# Antibody substitutions against a PadR family transcriptional regulator

A proline flanked by two glycines, at the start of a helix, marks this site on the target, a PadR family transcriptional regulator. The binder is an antibody Fv with a heavy chain (HC) and a light chain (LC).

Target: MKQRIKPFLPLSPASLHILLALAAEDLHGYGIMQEIARQSAGQYKIGPGTLYDNLKKLVGQGLVEETASRSATSDPRRRYYRLKALGRGVLVADIKRLTGVLREARTRLRVLKPRRA

Starting binder: VH: QVQLQESGPGLVKPSETLSLTCTVSGYSILSGKGWGWIRQPPGKGLEWIGSIYGRDLTLYNPSLKTRVTISVDTSKNQFSLKLSSVTAADTAVYYCARLVESKDPFTGNWSLDIDIWGQGTMVTVSS VL: QSALTQPPSASGSPGQSVTISCTGTSSDIGGNNLVSWYQQHPGKAPKLMIYEVSKRPSGVPDRFSGSKSGNTASLTVSGLQAEDEADYYCSSLDSNFNLVFGGGTKLTVL

Backbone model:
């Protein structure tokens, strides 16, 4: 039971997308903005001020950390961010919550349920 | 009252680095606003150089990005511009600026606006 | 070359209305991004006149108004006064989060 994760749920849309953007690799701030836009097919674009405020919060909560890039082509003018173990746990838990919401929606709206007759 | 003031050399030799500092008074640089640099060549239009949020979230004009570094000094409440390898084309008035992000919650549309400009400082690139 | 196209000049007589256009693409003005307008008198820093297409900052007279249709934004100055003679710049974000400006319009009061 991951009791220390529960206070972080549910994630705000901004926090969810930031953690998801960092799930595969460390990114600098502009890279996070680009990845959020790519993952949503342009449906969600995070502004730089909103990103800064959310990153500051996520770092203070111990979900994300600032780091040096592990890539040889990293840009020294930029600071990179990494998803921490707690942040990954929170992300997984929030996806589990959303999977439950989707499952309930299918039942209640009968969008994906076979016809009974 | 929030004020922005540019400082730095008015003359820079070709191939050297242009270096400017913006001193912010009446407002904390770590407040969540953006801090940017805009330039205007004599008799020409405005060009955004880049912006910084907090200590390290930077956005750079793609045409300049290999030559531009913007940084903050929180102890002095200042942010700075370095533009490397300058040529005569970099001669311009340089403005520092505060950027405000606004978002229409209904449409999701957003903008980035300069609500406060510095007075501007002329930088000439010449031998 | 600027990403946003403005006429290089516009003119009107005192008391009349003048409209300045700013044309972009579906990836900036026509998309999710809003438009702002700046006024610049000679030798001075620009001043924000309009943001979010049509909103005025405190202290900007209501004779300055803005609108947008498709890929084109418009600044209208009604009740034209001598002090309105200045350069006017539109701005927006492009699809890569770059802040872009129009080329500027010199407004002359005849």
């Amino acid at each position: 039971m991951k009791q220390r994760i529960k206070p972080f749920l549910p994630l705000s849309p901004a926090s969810l997308h930031i953690l998801l953007a960092l799930a595969a690799e460390d990114l600098h701030g502009y890279g996070i903005m680009q990845e959020i836009a790519r993952q949503s097919a342009g449906q969600y674009k995070i502004g730089p001020g909103t990103l800064y405020d959310n990153l500051k919060k996520l770092v203070g909560q111990g979900l994300v950390e600032e780091t040096a890039s592990r890539s040889a082509t990293s840009d020294p003018r930029r600071r990179y961010y990494r998803l921490k173990a707690l942040g990954r746990g929170v992300l997984v838990a929030d996806i589990k919550r959303l999977t439950g919401v989707l499952r309930e929606a299918r039942t209640r709206l009968r969008v994906l349920k076979p016809r009974r007759a | 009252q929030v004020q922005l003031q540019e400082s730095g050399p008015g003359l820079v030799k070709p191939s050297e680095t242009l270096s400017l500092t913006c001193t912010v008074s009446g407002y904390s640089i770590l407040s969540g606003k953006g801090w940017g640099w805009i330039r205007q060549p004599p008799g020409k239009g405005l060009e955004w150089i880049g912006s910084i949020y907090g200590r390290d979230l930077t956005l750079y004009n793609p045409s300049l990005k290999t030559r531009v570094t913007i940084s903050v000094d929180t102890s002095k409440n200042q942010f700075s511009l370095k533009l490397s390898s300058v040529t005569a084309a970099d001669t311009a008035v340089y403005y520092c600026a505060r950027l405000v992000e606004s978002k229409d919650p209904f449409t999701g549309n957003w903008s980035l606006d300069i609500d406060i400009w510095g007075q501007g400082t002329m930088v000439t690139v010449s031998s | 070359q600027s990403a946003l196209t403005q006429p290089p000049s516009a003119s009107g007589s005192p008391g009349q209305s003048v409209t300045i256009s700013c044309t972009g693409t579906s990836s900036d003005i026509g998309g999710n991004n809003l438009v702002s307008w700046y006024q610049q008198h000679p030798g001075k820093a620009p001043k924000l006149m309009i943001y979010e297409v049509s909103k005025r900052p405190s202290g900007v007279p209501d004779r300055f108004s803005g609108s947008k249709s498709g890929n084109t934004a418009s600044l209208t100055v009604s009740g034209l006064q001598a002090e309105d003679e200045a350069d006017y710049y539109c701005s927006s974000l492009d699809s890569n989060f770059n802040l872009v400006f129009g080329g500027g319009t010199k407004l002359t009061v005849l």

All structures and binding changes here are computed, not measured. Numbering is sequential along each chain, and residues without HC or LC belong to the target. Each candidate is compared with the parent sequence, the best design so far, and substitutions carry forward only where stated.

## Serine in place of HC Glu101

Does serine in place of HC Glu101 damage the interface?

Result: Yes, predicted binding suffers greatly. This CDR-H3 glutamate hydrogen-bonds to the backbone of target Gly49 and Thr50 and to the Thr50 side chain. A carboxylate suits the exposed amides at a helix start, which serine is probably too short to reach, although the candidate cannot be placed reliably.

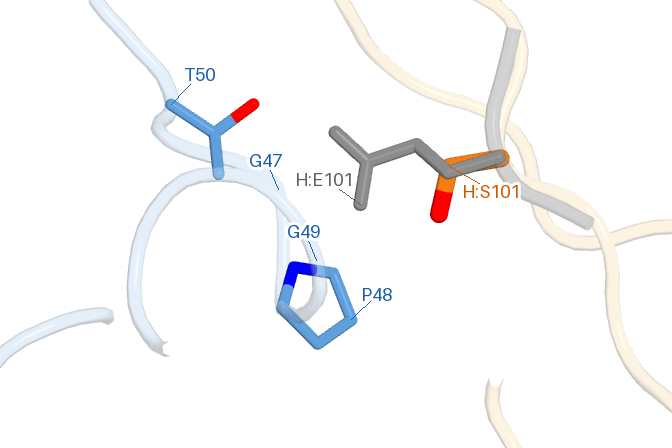
Serine (orange) in place of HC Glu101 (gray), with target Gly47, Pro48, Gly49 and Thr50 (blue). Only one of the repeated predictions is pictured each time, with dashes for its possible hydrogen bonds; a bond that most other predictions lack is treated as absent in the text.

## Glutamate in place of HC Gly32

Does glutamate in place of HC Gly32 raise, lower or preserve binding?

Result: It roughly preserves predicted binding. Either residue at this CDR-H1 position only grazes target Gly49, Tyr52 and Asp53, so the added charge apparently matters little.

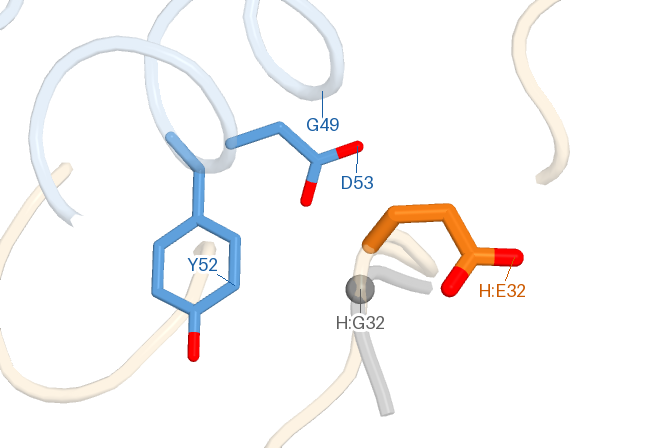
Glutamate in place of HC Gly32, with target Gly49, Tyr52 and Asp53.

## Alanine in place of HC Gly32, tryptophan in place of LC Phe97

With alanine in place of HC Gly32 and tryptophan in place of LC Phe97, is binding tightened or loosened?

Result: Tightened, by the look of the prediction. The CDR-L3 tryptophan keeps phenylalanine's packing against target Tyr30 and Met33 and trades Lys45 for Gln34, while the alanine stays peripheral. Elsewhere, HC Asp56 loses its hydrogen bond to Tyr81, and HC Arg55 nears the similarly charged Arg79. The broader ring may cover the helix better, but neither substitution is tested alone. Both enter the parent sequence.

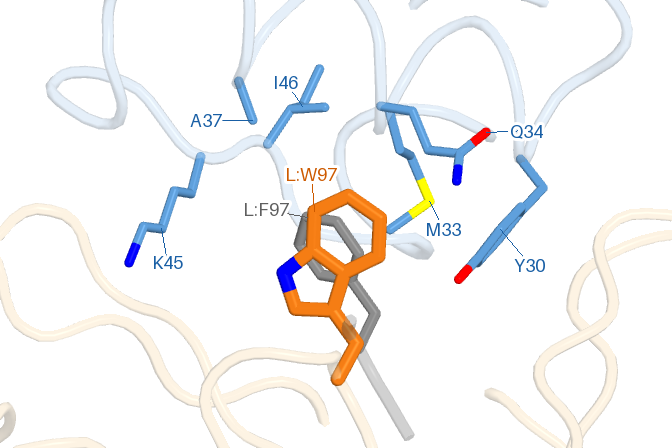
Tryptophan in place of LC Phe97, with target Tyr30, Met33, Gln34 and Lys45.

## Alanine in place of HC Gly54

Should I prioritize alanine in place of HC Gly54?

Result: No, deprioritize it; predicted binding falls. This CDR-H2 glycine only brushes target Tyr52, whereas alanine packs against it and adds a backbone hydrogen bond to Arg79. These gains do not explain the decline. Perhaps the loop needs a backbone shape that glycine adopts most easily.

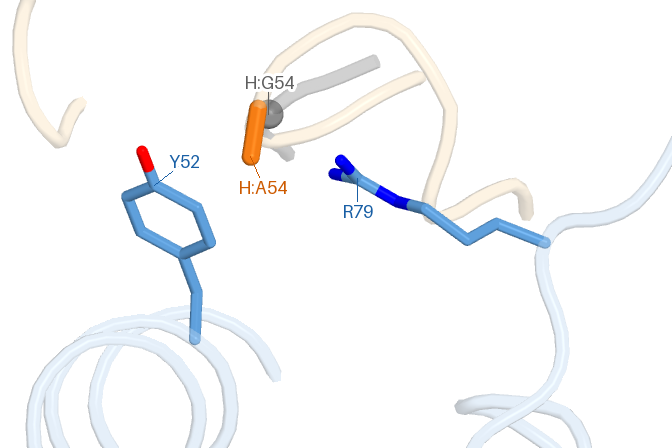
Alanine in place of HC Gly54, with target Tyr52 and Arg79.

## Threonine in place of HC Tyr53

Is threonine in place of HC Tyr53 likely to make the binder stickier?

Result: No, it is predicted to be far less sticky. The CDR-H2 tyrosine lies against target Pro48 and Gly49, while threonine touches Pro48 and Tyr52. Glycine leaves backbone exposed, which a flat ring probably covers better. A new salt bridge from HC Lys33 to Asp53 does not compensate.

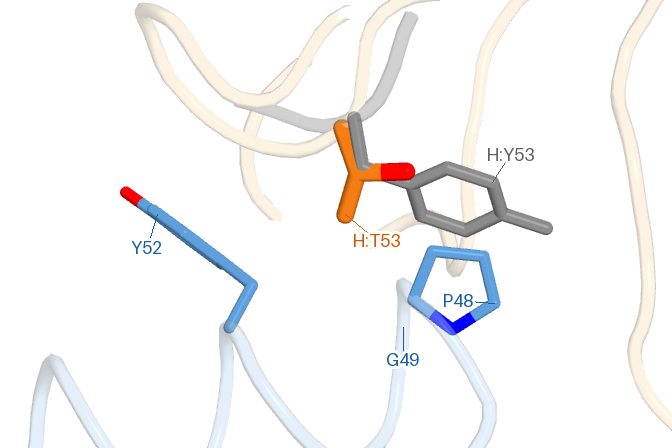
Threonine in place of HC Tyr53, with target Pro48, Gly49 and Tyr52.

## Valine in place of HC Ser31

Could valine in place of HC Ser31 cost the binder some grip?

Result: Yes, the modelled grip loosens. This CDR-H1 serine skims target Tyr52, and valine finds no lasting contact. HC Asp56 regains its hydrogen bond to Tyr81, so the contacts offer little explanation.

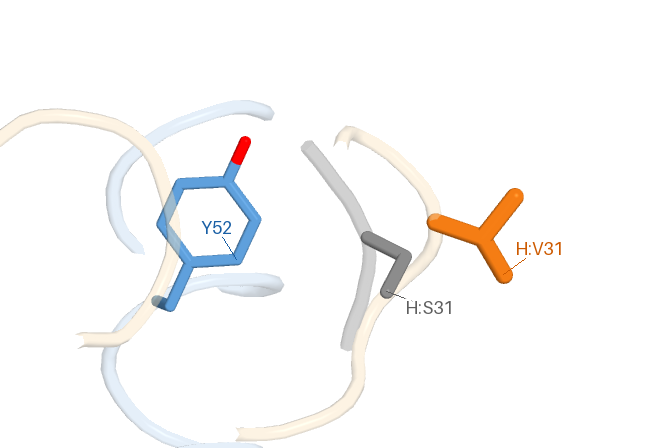
Valine in place of HC Ser31, with target Tyr52.

## Methionine in place of HC Ser31

Does methionine in place of HC Ser31 damage the interface?

Result: Yes, binding is expected to suffer. Despite its length, methionine loses the light touch on target Tyr52 and finds no stable partner. Like valine, it may leave a hydrophobic group where a small polar one fits better.

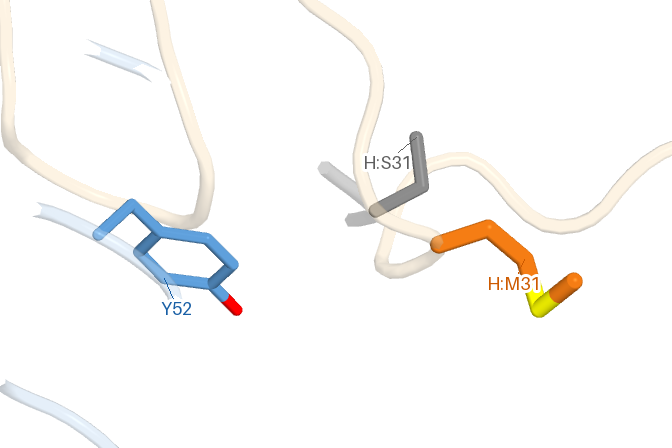
Methionine in place of HC Ser31, with target Tyr52.

## Glutamate in place of HC Asp56, tyrosine in place of HC Leu57

Do glutamate in place of HC Asp56 and tyrosine in place of HC Leu57 raise, lower or preserve binding?

Result: They lower predicted binding sharply. In the parent sequence's CDR-H2, aspartate rests against target Arg79 and hydrogen-bonds to its backbone, while leucine nestles among Gly29, Pro48 and Leu51. Larger residues may crowd this fit, but the candidate's placement is uncertain and neither substitution can be blamed alone.

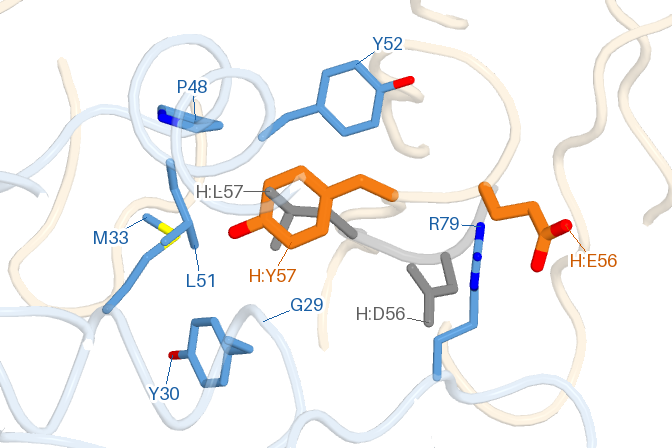
Glutamate in place of HC Asp56 and tyrosine in place of HC Leu57, with target Gly29, Pro48, Leu51 and Arg79.

## Proline in place of HC Gly54

With proline in place of HC Gly54, is binding tightened or loosened?

Result: Greatly loosened, going by the prediction. Both residues merely graze target Tyr52, so the cause may lie in the loop, whose backbone proline restricts.

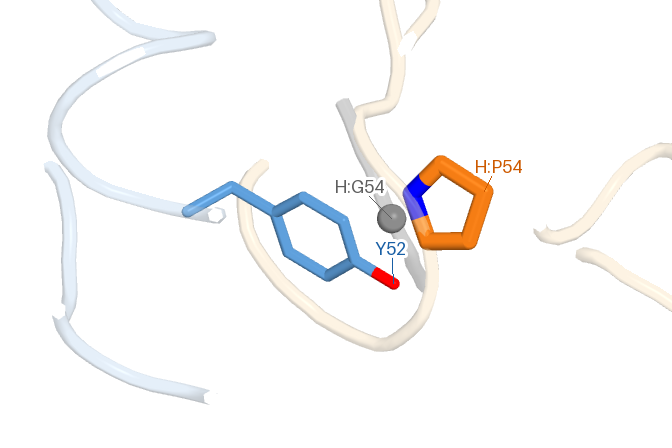
Proline in place of HC Gly54, with target Tyr52.

## Arginine in place of HC Gly108

Should I prioritize arginine in place of HC Gly108?

Result: No particular reason; computed binding is about unchanged. This CDR-H3 glycine lightly touches target Lys45. Arginine also reaches Pro13 and Tyr44, but all its contacts remain glancing.

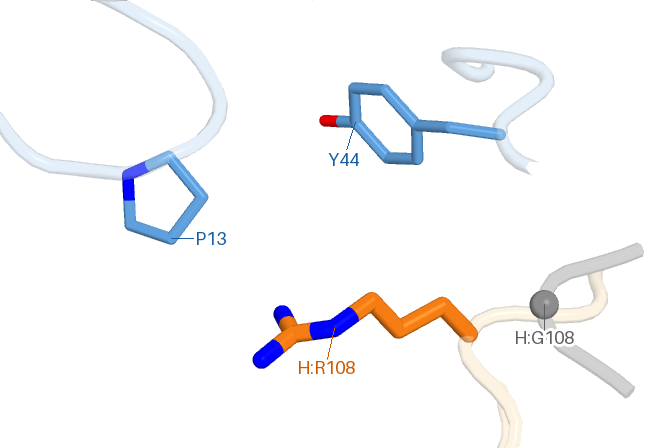
Arginine in place of HC Gly108, with target Pro13 and Tyr44.

## Isoleucine in place of HC Tyr53

Is isoleucine in place of HC Tyr53 likely to make the binder stickier?

Result: No, it is modelled as much less sticky. Like threonine, isoleucine keeps target Pro48 but exchanges Gly49 for Tyr52. HC Glu101 also loses its hydrogen bonds to Thr50. Hydrophobicity alone seems a poor substitute for an aromatic face.

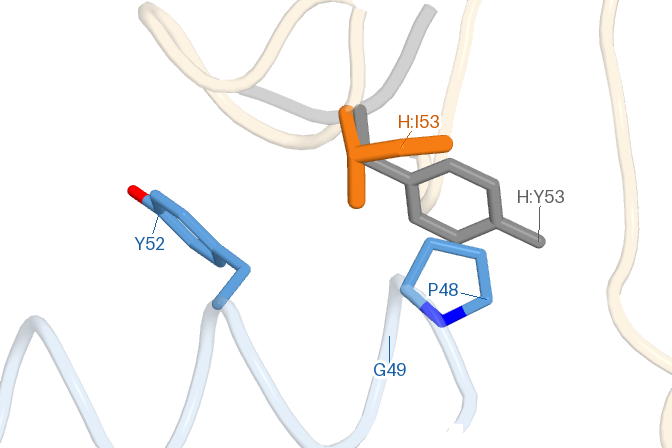
Isoleucine in place of HC Tyr53, with target Pro48, Gly49 and Tyr52.

## Tyrosine in place of HC Leu59

Could tyrosine in place of HC Leu59 cost the binder some grip?

Result: Yes, the predicted grip loosens. This CDR-H2 leucine packs against target Tyr30 and Pro48, and tyrosine adds Gly29 and Met33. However, HC Leu57 shifts from Gly29 and Leu51 toward Tyr52, suggesting that the ring displaces its neighbor.

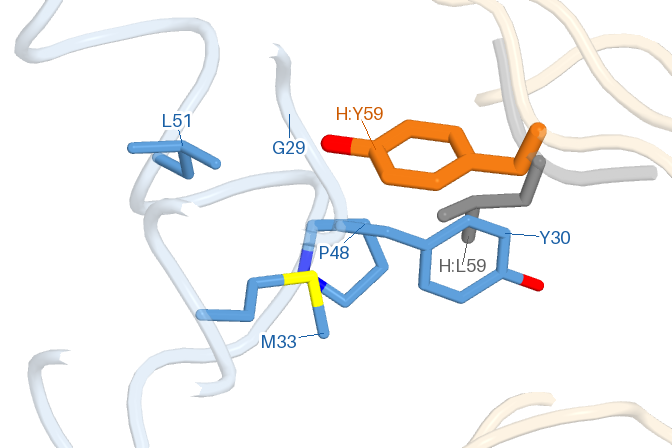
Tyrosine in place of HC Leu59, with the old binder overlaid on the new pose beside target Gly29, Tyr30, Met33, Pro48 and Leu51.

## Tryptophan in place of HC Arg55

Does tryptophan in place of HC Arg55 damage the interface?

Result: Yes, computed binding suffers. The substitution removes a CDR-H2 positive charge near target Arg79, but tryptophan only brushes Tyr52 and Glu66. A poorly buried ring may cost more than the relief from repulsion gains.

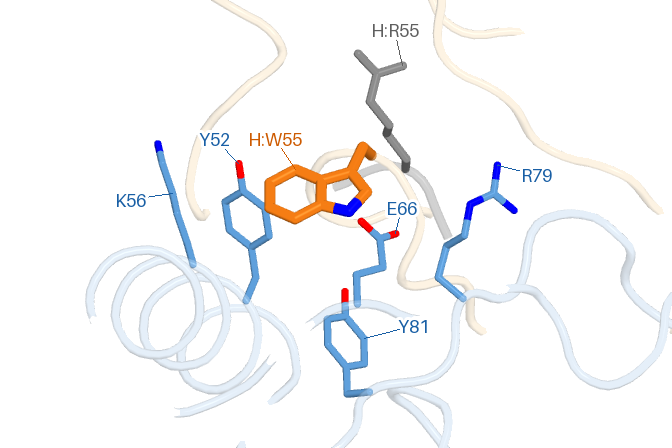
Tryptophan in place of HC Arg55, with target Tyr52, Glu66 and Arg79.

## Isoleucine in place of HC Gly54

Does isoleucine in place of HC Gly54 raise, lower or preserve binding?

Result: It lowers predicted binding steeply. Contact with target Tyr52 stays faint, while HC Leu57 loses Leu51 and HC Leu59 loses Pro48. Together with alanine and proline, this suggests that the loop's shape depends on glycine.

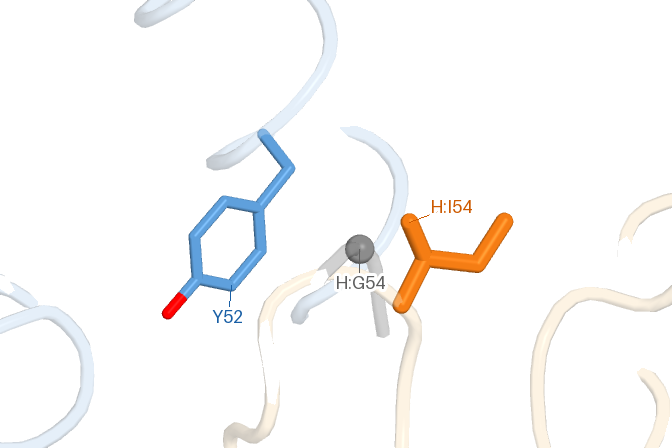
Isoleucine in place of HC Gly54, with target Tyr52.

## Tryptophan in place of HC Tyr53

With tryptophan in place of HC Tyr53, is binding tightened or loosened?

Result: Tightened, as modelled. Tryptophan keeps tyrosine's packing against both target Pro48 and Gly49, unlike threonine or isoleucine, and its wider face may cover them better. HC Leu57 meanwhile gains Tyr30 and Met33 and gives up Leu51. The substitution enters the parent sequence.

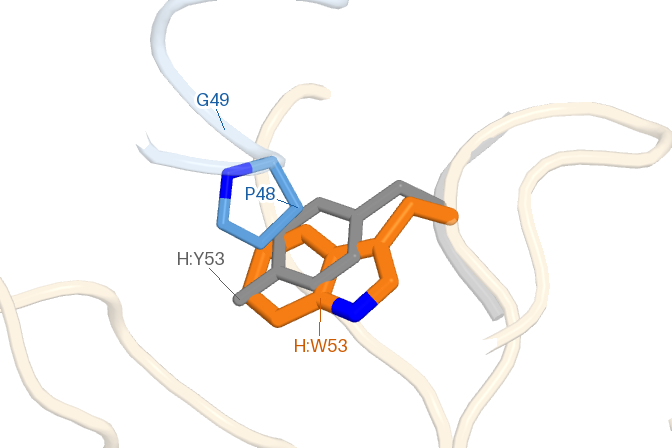
Tryptophan in place of HC Tyr53, with target Pro48 and Gly49.

## Phenylalanine in place of HC Gly54, aspartate in place of HC Glu101

Should I prioritize phenylalanine in place of HC Gly54 with aspartate in place of HC Glu101?

Result: No, deprioritize the pair; predicted binding falls sharply. Phenylalanine gains packing against target Tyr52 and Arg79, and aspartate keeps the hydrogen bonds to Gly49 and Thr50 but loses Gly47. HC Asn109 and HC Trp110 lose their hydrogen bonds to Lys45 and Ile46, respectively. Earlier candidates make the missing glycine a suspect, though aspartate may contribute.

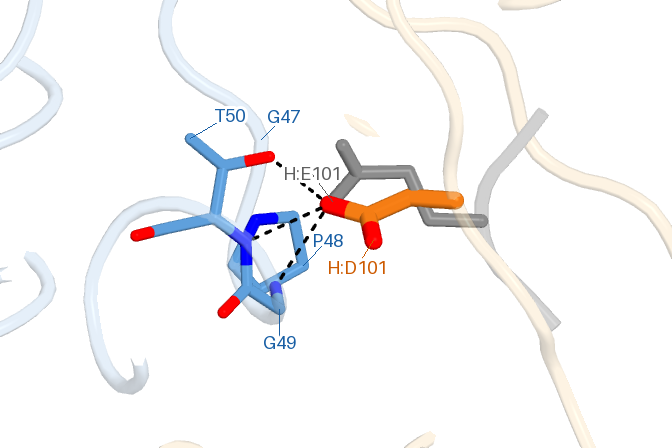
Aspartate in place of HC Glu101, with target Gly47, Pro48, Gly49 and Thr50.

## Aspartate in place of HC Glu101, tyrosine in place of HC Trp110

Are aspartate in place of HC Glu101 and tyrosine in place of HC Trp110 likely to make the binder stickier?

Result: No, it is expected to be less sticky. The CDR-H3 tryptophan spans target Met33 and Lys45 through Pro48 and hydrogen-bonds to the Ile46 backbone, whereas tyrosine only skims Lys45. Aspartate keeps the backbone hydrogen bonds but loses the one to the Thr50 side chain. Either loss could matter.

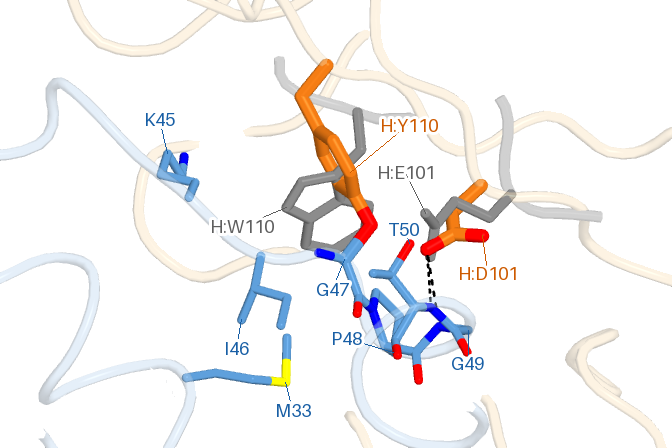
Aspartate in place of HC Glu101 and tyrosine in place of HC Trp110, with target Met33 and Lys45 through Thr50.

## What the target wants

The best design carries alanine in place of HC Gly32, tryptophan in place of HC Tyr53 and tryptophan in place of LC Phe97. It is predicted to bind far better than the start, with a confidently modelled interface.

Final binder: VH: QVQLQESGPGLVKPSETLSLTCTVSGYSILSAKGWGWIRQPPGKGLEWIGSIWGRDLTLYNPSLKTRVTISVDTSKNQFSLKLSSVTAADTAVYYCARLVESKDPFTGNWSLDIDIWGQGTMVTVSS VL: QSALTQPPSASGSPGQSVTISCTGTSSDIGGNNLVSWYQQHPGKAPKLMIYEVSKRPSGVPDRFSGSKSGNTASLTVSGLQAEDEADYYCSSLDSNWNLVFGGGTKLTVL

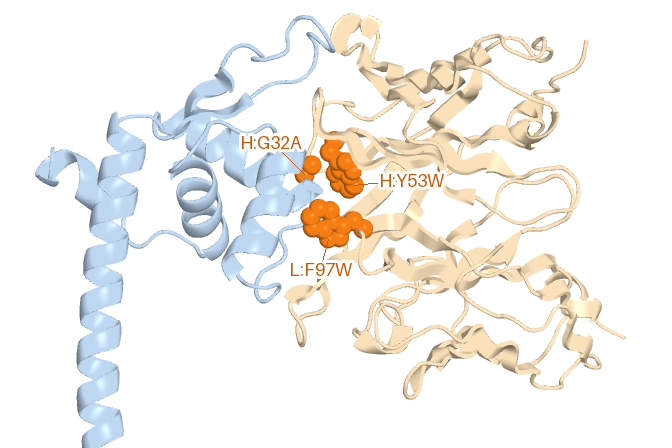
The final complex, with the target pale blue, the binder pale orange and side chains that differ from the start as orange spheres.

The predictions favor broad aromatic faces around target Pro48 and its flanking glycines, supplied by HC Trp53 and HC Trp110, with the HC Glu101 carboxylate reaching Gly49 and Thr50. LC Trp97 covers Tyr30, Met33 and Gln34, though its benefit is seen only alongside HC Ala32. Medium-sized hydrophobic side chains, HC Leu57 and HC Leu59, fit between Tyr30 and Pro48, while HC Asp56 holds Arg79.

They also favor keeping HC Gly54, HC Ser31 and HC Arg55, despite their sparse contacts. They disfavor a branched, nonaromatic residue at HC position 53, a short side chain at HC position 101, and bulk that adds contacts at a neighbor's expense.